Side-chain edits in a nanobody directed at a FeoA-like protein

A protein surface that mixes hydrocarbon side chains, charged groups and an exposed strand poses a chemical problem: a partner must shield the nonpolar parts from water without leaving polar groups buried and unpaired. The site examined here, on the ferrous iron transporter FeoA-like domain-containing protein of Corynebacterium flavescens, was such a surface, and the binder was a nanobody (VHH). All structures and changes in binding came from computation, not from experiment.

Target sequence: MSFLRRAASGDTPAQPLLSLFSIPVGHSCVLQHVGEEFLSRPMRQRMAELGLRAGTHIAICQKTAGGGRVLRIGNTRYAVDKDTSKQLMVAAGEN

Starting nanobody: QVQLVESGGGLVQAGGSLTLSCVASGRTSSTNLNGWFRQAPGKEREFVAAIDTRDGVTNYADSVKGRFTISRDDAKNTVYLQMNSLKPEETAVYYCAALTFSYEGGIIKIHTYWGQGTQVTVSS

Co-folded model of the target and the binder:
Amino acid sequence: MSFLRRAASGDTPAQPLLSLFSIPVGHSCVLQHVGEEFLSRPMRQRMAELGLRAGTHIAICQKTAGGGRVLRIGNTRYAVDKDTSKQLMVAAGEN
Amino acid sequence: QVQLVESGGGLVQAGGSLTLSCVASGRTSSTNLNGWFRQAPGKEREFVAAIDTRDGVTNYADSVKGRFTISRDDAKNTVYLQMNSLKPEETAVYYCAALTFSYEGGIIKIHTYWGQGTQVTVSS
């Protein structure tokens, strides 16, 4: 998974876009983008139809076998595989 | 539980054509999209083409529009990529993908299956 590169500074960098894969179980995040490469474009359209769109608040409920995640969005649960979880770009939203 | 096997890769001269095939087996009824991706040495995997299994709508990367055609034979569970007017920079391993959506145990499951890849080499 790659992050957008930034110019180096002498202080802590600003909060970057993270992959959902990096968000710990029990924490929340806000979906910003499904990955920028066309690898995710078909998933982006279908996921939006199912309620996974920019601005969606996502809670990470558990890890699955194979490295995937179970997510909660409102009253709906989703199981996404490892590859999909790496392509969901989020901002940390834990309050 | 979808297995994908690509074939049809090989060596071709610039300007030439190849057809890639991807045979799907297993629980293919939950597949919503089929796609082709490619990865050149030292580069990230990139999208090439996709086809929606329900309505047949296709999408292409800008770099291949007008030269590549994705299609699907539902009876054979096979996805094709016709590649025409190939360029040397299109040398890559080409991967078939299947995006599945299913409802299992009260959870919406979203999973992408990948083939092992087939090498395409375009000589100048």

Residues were numbered sequentially along each chain, not by an antibody scheme. In the starting model, the binder's CDR3 loop ran alongside target residues Arg77 to Asp81, held by backbone hydrogen bonds from binder Ile108 and Ile110. Binder Leu99 and Phe101 faced the target helix carrying Met43, Arg46, Met47 and Leu50, while framework residues Phe37 and Phe47 met target Phe38. Each round edited the best design so far, termed the parent sequence, and was judged against it.

Round 1 introduced L33Y in CDR1, and the predicted effect was neutral. The leucine had rested against target Pro42, whereas the tyrosine lay against the neighboring Met43. One nonpolar contact apparently replaced another of similar value, and the edit was not kept.

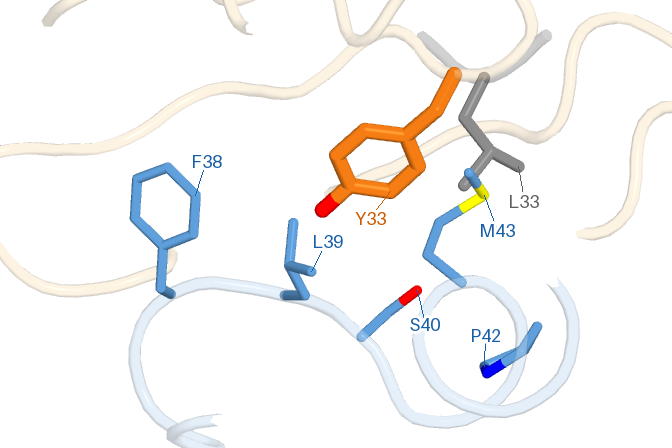
L33Y is shown with the old side chain in gray, the new one in orange, and target residues including Pro42 and Met43 in blue. In every panel, a dashed line is a polar contact in that particular model; the discussion ignores those that don't recur across predictions.

In round 2, I108P was disfavored by the calculation. Binder Ile108 had formed backbone hydrogen bonds with target Arg77 and Ala79 and leaned on Tyr78, but the variant could not be placed reliably. Proline lacks an amide hydrogen and restricts the backbone, so it probably interrupted the pairing of the two strands.

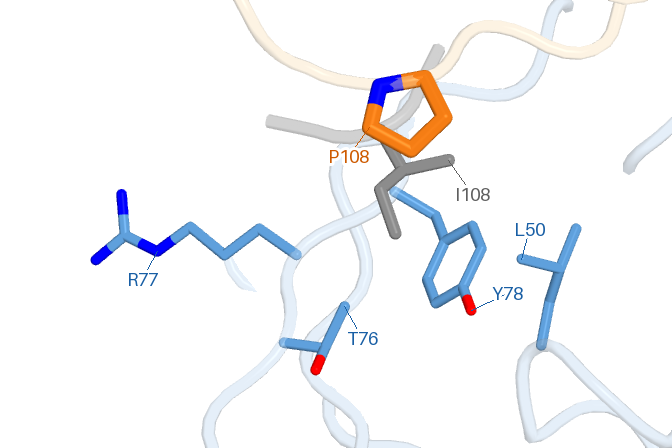
I108P is shown with target Leu50, Thr76, Arg77 and Tyr78.

Round 3 tested F101W, which made no appreciable difference to the prediction. The phenylalanine had touched target Arg46, Met47 and Leu50, and the tryptophan retained Arg46 and Leu50. A larger ring seemed to offer nothing extra on this face of the helix, and the parent sequence stood.

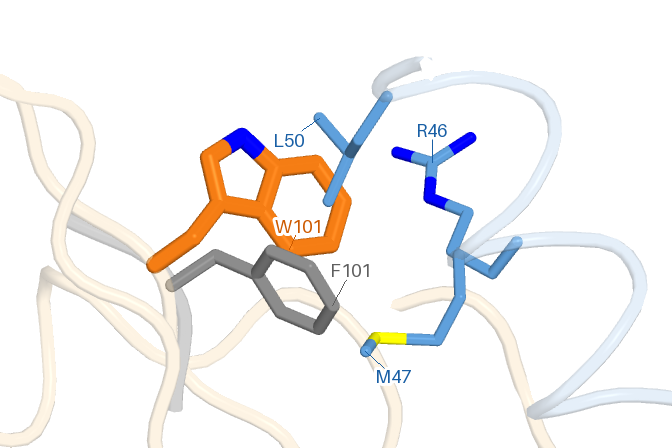
F101W is shown beside target Arg46, Met47 and Leu50.

Round 4 combined L33M with A50W, and the predicted effect was neutral. Binder position 33 exchanged target Pro42 for Met43. In CDR2, where the alanine had made no consistent contact, the tryptophan reached target Leu39, and binder Ile108 also gained target Leu50. The added contacts brought no net benefit, and neither edit was retained.

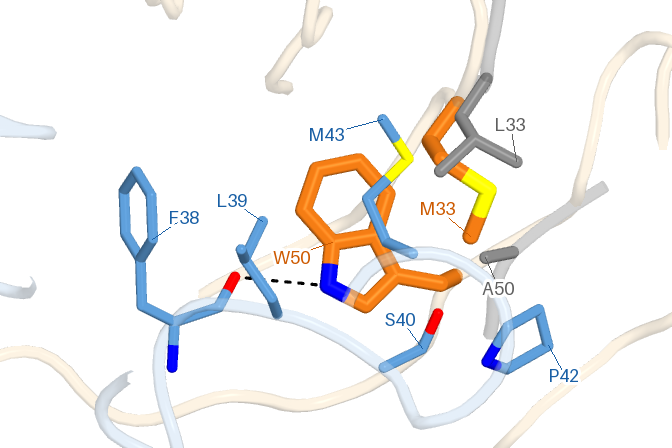
L33M and A50W are shown with target Phe38, Leu39, Pro42 and Met43.

The edits of round 5, N32H and L99V, had a negative predicted effect. Binder Asn32 had only grazed target Arg46, while Leu99 had sat against target Met43. No dependable arrangement emerged for the variant. The shorter valine may have fallen short of the helix, although its effect could not be separated from that of the histidine.

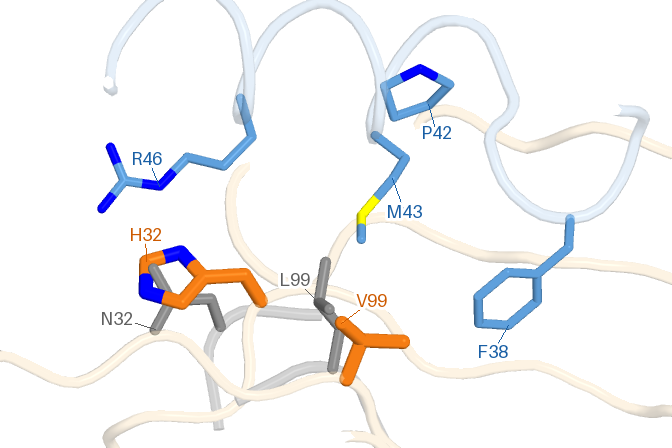
N32H and L99V are shown with target Phe38, Pro42, Met43 and Arg46.

Round 6 paired I108D with I110T and was strongly disfavored by the calculation. The isoleucines had covered target Tyr78 and target Met47 and Val80, respectively, and without them the binding geometry became uncertain. A carboxylate and a hydroxyl are costly to remove from water, which plausibly made the pair a poor match for this nonpolar surface.

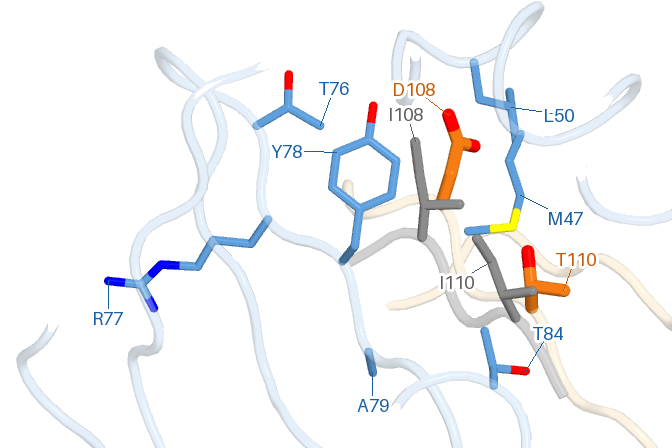
I108D and I110T are shown with the variant laid onto the earlier design's pose, near target Met47, Arg77, Tyr78 and Ala79.

For I107W, in round 7, the predicted effect was negative. The isoleucine had lain across target Arg77, Tyr78 and Ala79, and the tryptophan traded Tyr78 for Val70. The nanobody shifted, bringing its Asn32, Phe47 and Leu99 against target Met43, Glu37 and Phe38, respectively. The bulky ring may have been accommodated only at the expense of the overall fit.

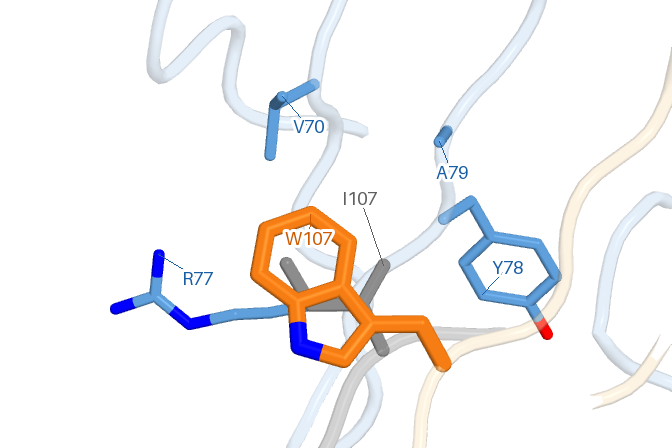
I107W is shown against target Val70, Arg77, Tyr78 and Ala79.

The calculation disfavored T112Y in round 8. Binder Thr112 had hydrogen-bonded through its backbone to target Asp81, and the variant had no well-defined placement. Tyrosine could in principle make the same bond, so that contact alone did not explain the result.

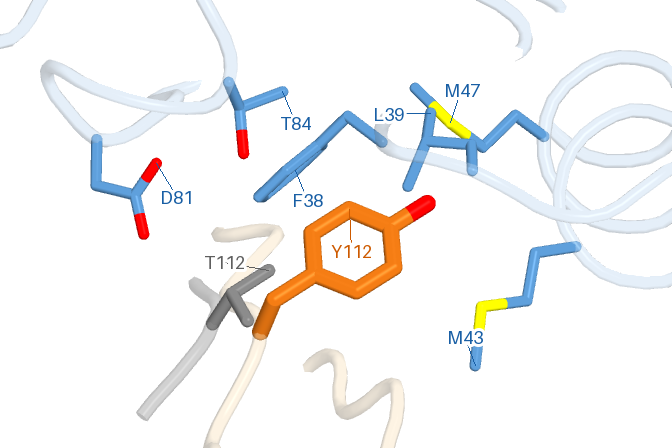
T112Y is shown with target Phe38, Leu39, Asp81 and Thr84.

Round 9 introduced L99F, with a positive predicted effect. Where the leucine had contacted target Met43, the phenylalanine engaged Phe38 and Leu39. A flat aromatic ring offers more surface and reach than leucine, which probably suited these hydrophobic neighbors. The edit was carried forward into a new parent sequence.

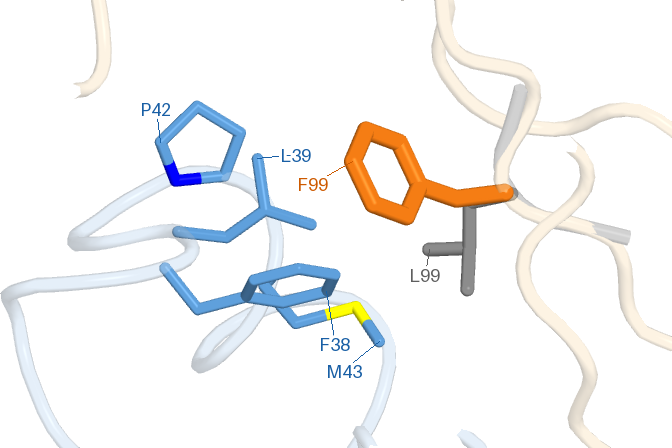
L99F is shown among target Phe38, Leu39, Pro42 and Met43.

In round 10, the predicted effect of I110W was strongly negative. The tryptophan kept the isoleucine's contacts with target Met47 and Val80 and added Leu50, Leu52 and Thr84. However, the backbone hydrogen bond to target Asp81 disappeared, and binder Phe37 parted from target Phe38. The indole was probably too large for this hollow and wedged the nearby interface open.

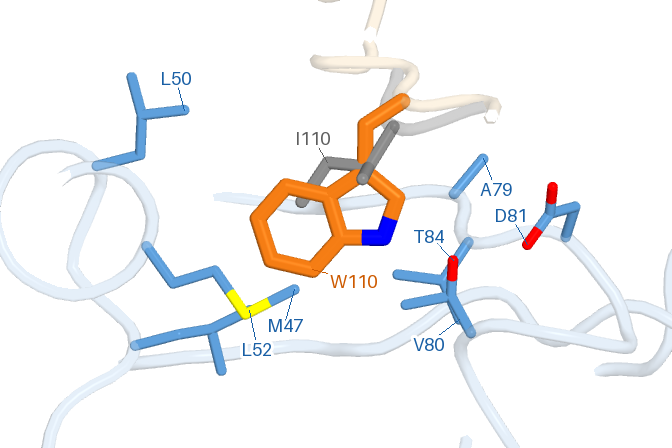
I110W is shown with target Met47, Leu50, Leu52, Val80, Asp81 and Thr84.

I110D, tested in round 11, was heavily disfavored by the calculation. The isoleucine's fit against target Met47 and Val80 gave way to a complex that could not be modelled with confidence. Aspartate would have placed a negative charge among nonpolar groups and near target Asp81, a likely source of the penalty.

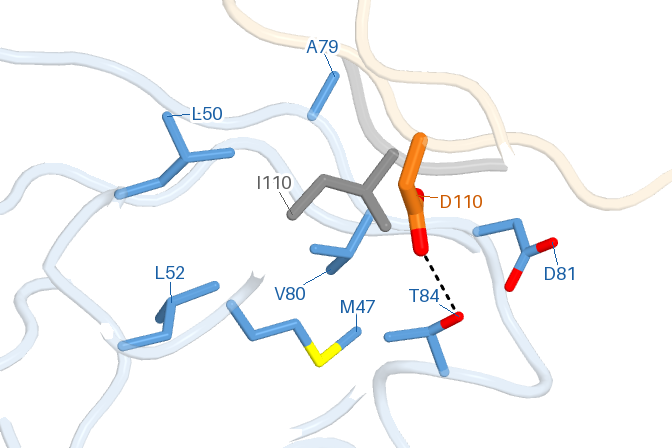
I110D is shown with target Met47, Ala79, Val80 and Asp81.

Round 12 made the edit I108L, and the predicted effect was negative. The leucine preserved the backbone bonds to target Arg77 and Ala79 and the contact with Tyr78, but touched Leu50 in place of Thr76, which the isoleucine reached in this parent sequence. Binder Ile110 also gained target Thr84. These contacts revealed no obvious defect, although isoleucine's branching at the beta carbon may better support an extended strand.

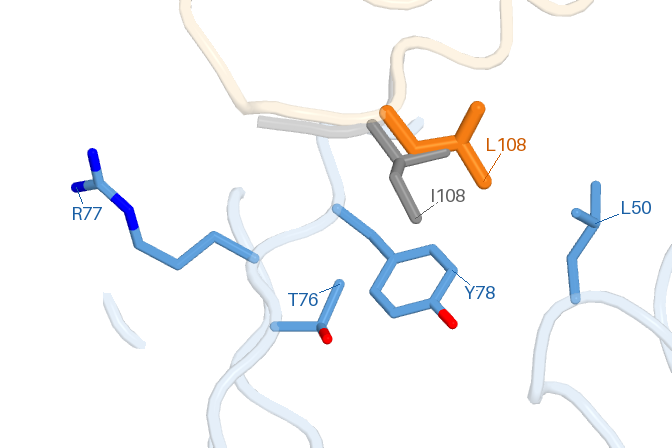
I108L is shown beside target Leu50, Thr76, Arg77 and Tyr78.

Y103W and I110K together had a strongly negative predicted effect in round 13. Binder Tyr103 had made no persistent contact, whereas Ile110 had been seated against target Met47 and Val80. The variant found no convincing position. Burial of the charged lysine was the likelier cause, although neither edit was tested alone.

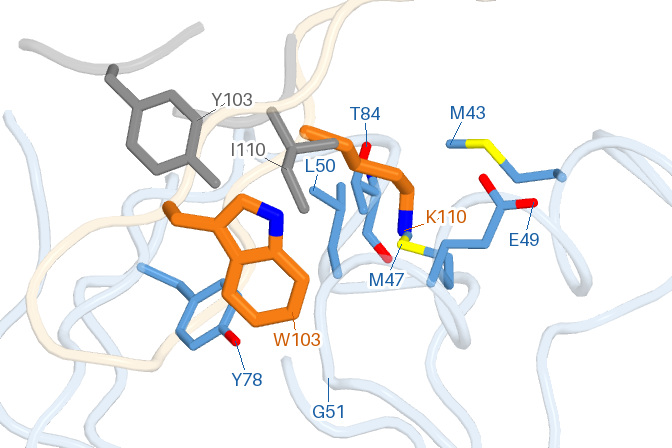
Y103W and I110K are shown with the variant laid onto the earlier design's pose, near target Met47, Glu49, Leu50 and Tyr78.

Round 14 combined D52Y with I110M and was favored by the calculation. Binder Asp52 had formed a salt bridge with target Arg46, and the tyrosine instead covered Pro42 and Met43. Binder Met110 kept the isoleucine's contacts, including the backbone bonds to target Ala79 and Asp81, and extended to Leu52 and Tyr78. In CDR1, Asn32 gained target Met43, and Leu33 gained target Phe38 and Leu39. Flexible methionine may have filled the hollow without strain, and the tyrosine's nonpolar contacts may have outweighed the lost ion pair, but neither could be credited individually. Both entered the parent sequence.

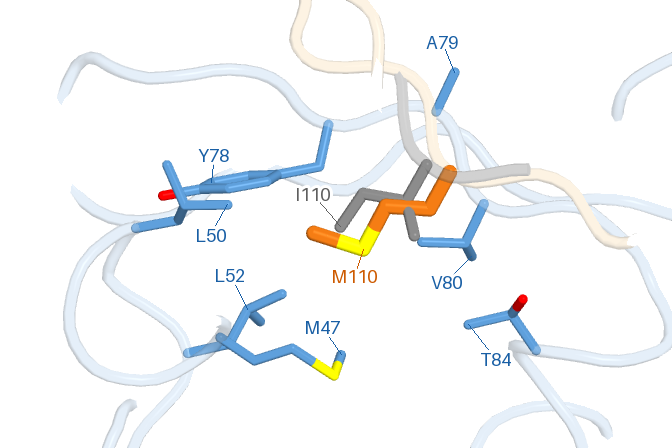
I110M is shown among target Met47, Leu52, Tyr78 and Val80.

In round 15, F101I had a strongly positive predicted effect. The phenylalanine had by then spanned target Met43, Arg46, Met47 and Leu50, while the isoleucine touched only Leu50, and binder Met110 lost target Tyr78. The contacts therefore did not account for the gain. One possibility was that a compact side chain eased crowding against the helix. The edit was carried forward.

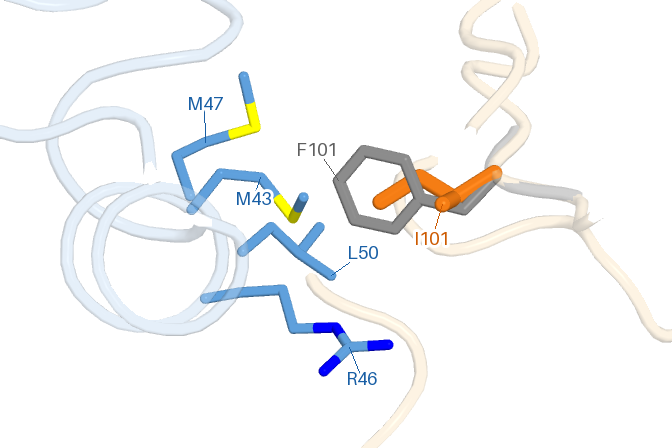
F101I is shown beside target Met43, Arg46, Met47 and Leu50.

Round 16 joined F99W with I108W, a pair strongly disfavored by the calculation. Binder Trp99 retained the phenylalanine's contacts, which now comprised target Phe38, Leu39, Met43, Met47 and Thr84, and added a hydrogen bond to Thr84. Binder Trp108 kept the strand pairing and target Tyr78 while gaining Leu50. Elsewhere, binder Leu33, Ala50 and Trp114 lost their packing against target Leu39, Phe38 and Asp83, respectively. The combined bulk may have held the surrounding surfaces apart.

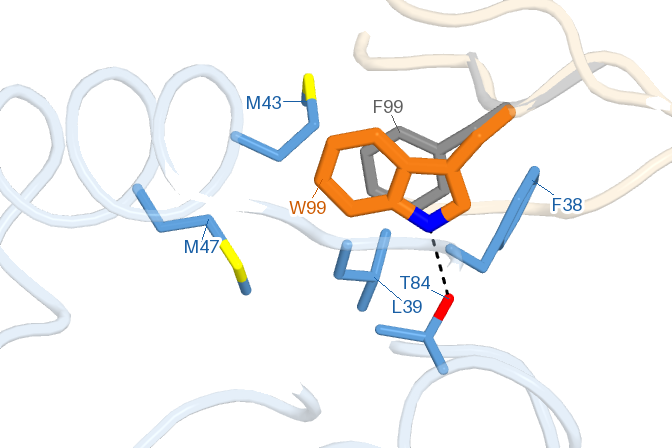
F99W is shown among target Phe38, Leu39, Met43, Met47 and Thr84.

For M110R, in round 17, the predicted effect was large and negative. The methionine had nestled among target Met47, Leu52, Val80 and Thr84, with backbone bonds to Ala79 and Asp81. The variant adopted a different pose, in which the arginine lay against target His33 and hydrogen-bonded to its backbone. This suggested that the original hollow could not accept a long, charged side chain.

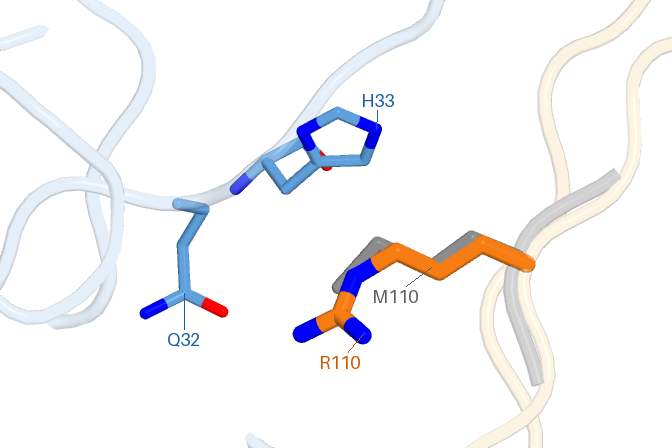
M110R is shown with the old binder laid onto the new pose, near target Gln32 and His33.

Round 18 tested N32Y, which the calculation disfavored by a wide margin. The asparagine had rested on target Met43, but the tyrosine only brushed Met43 and Met47. Binder Leu33 lost target Phe38 and Leu39, and binder Ala50 also lost Phe38. The large ring probably disturbed the seating of CDR1 without supplying a firm contact of its own.

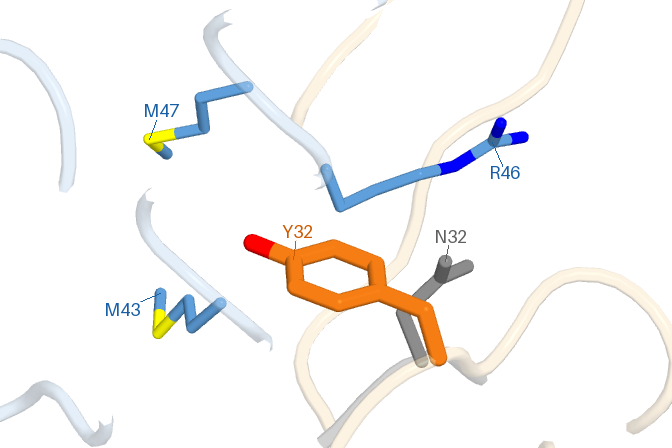
N32Y is shown near target Met43, Arg46 and Met47.

In round 19, I101L had a strongly negative predicted effect. Both isomers touched target Leu50, but binder Asn59 lost its hydrogen bond to the backbone of target Glu37, and binder Phe99 lost target Thr84. The local contact did not explain so large a change. Moving the side-chain branch may have altered how CDR3 sat, with consequences farther along the interface.

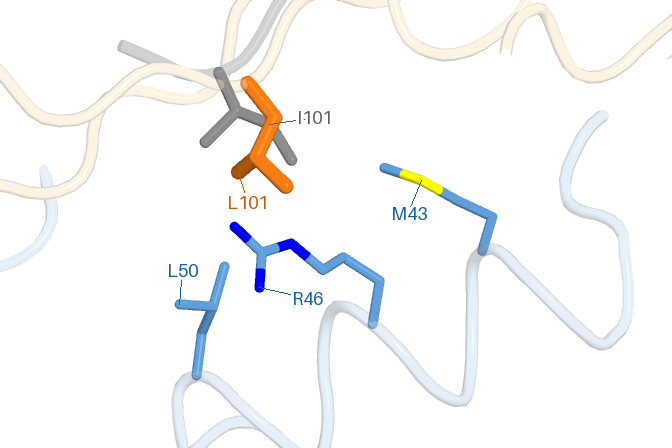
I101L is shown beside target Met43, Arg46 and Leu50.

The best design overall was the one from round 15, carrying D52Y, L99F, F101I and I110M. The calculation strongly favored it over the starting nanobody, and its interface was predicted with confidence.

Final nanobody: QVQLVESGGGLVQAGGSLTLSCVASGRTSSTNLNGWFRQAPGKEREFVAAIYTRDGVTNYADSVKGRFTISRDDAKNTVYLQMNSLKPEETAVYYCAAFTISYEGGIIKMHTYWGQGTQVTVSS

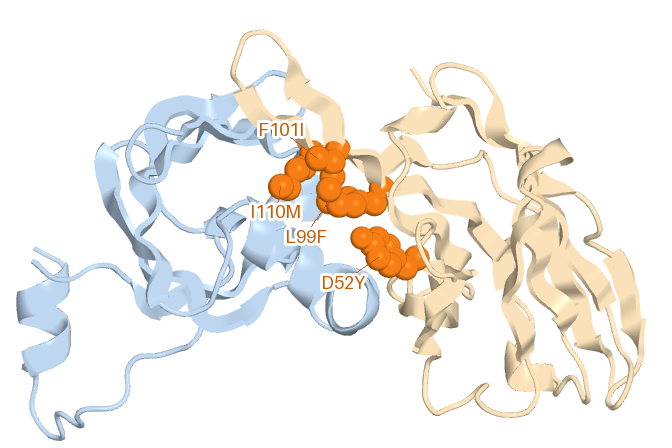
The whole final complex is shown with the target in pale blue, the binder in pale orange, and the side chains that differ from the start as orange spheres.

Taken together, the predictions favored a binder that paired its CDR3 backbone with target Arg77, Ala79 and Asp81 and covered the adjacent nonpolar surface with closely fitting side chains. Along that binder strand, they preferred isoleucine at positions 107 and 108 and threonine over tyrosine at 112. Position 110 called for an uncharged, medium-sized hydrophobic residue, methionine or isoleucine, against target Met47 and Val80. Facing the helices, they favored phenylalanine at binder position 99, against target Phe38 and Leu39, and specifically isoleucine at 101, against target Leu50. Binder Tyr52, over target Pro42 and Met43, was supported only in combination with Met110. Binder Asn32, Leu33, Phe37, Phe47 and Ala50 completed the cover around target Phe38 and Met43.

The predictions argued against charge or tryptophan at binder position 110, proline at 108, large aromatic rings at 32, 107 and 112, and even leucine in place of isoleucine at 101 or 108. The paired edits N32H with L99V, I108D with I110T, and F99W with I108W were also disfavored. Additional contacts were a poor guide to predicted binding, which appeared to depend more on side-chain shapes that left the backbone pairing and the neighboring contacts intact.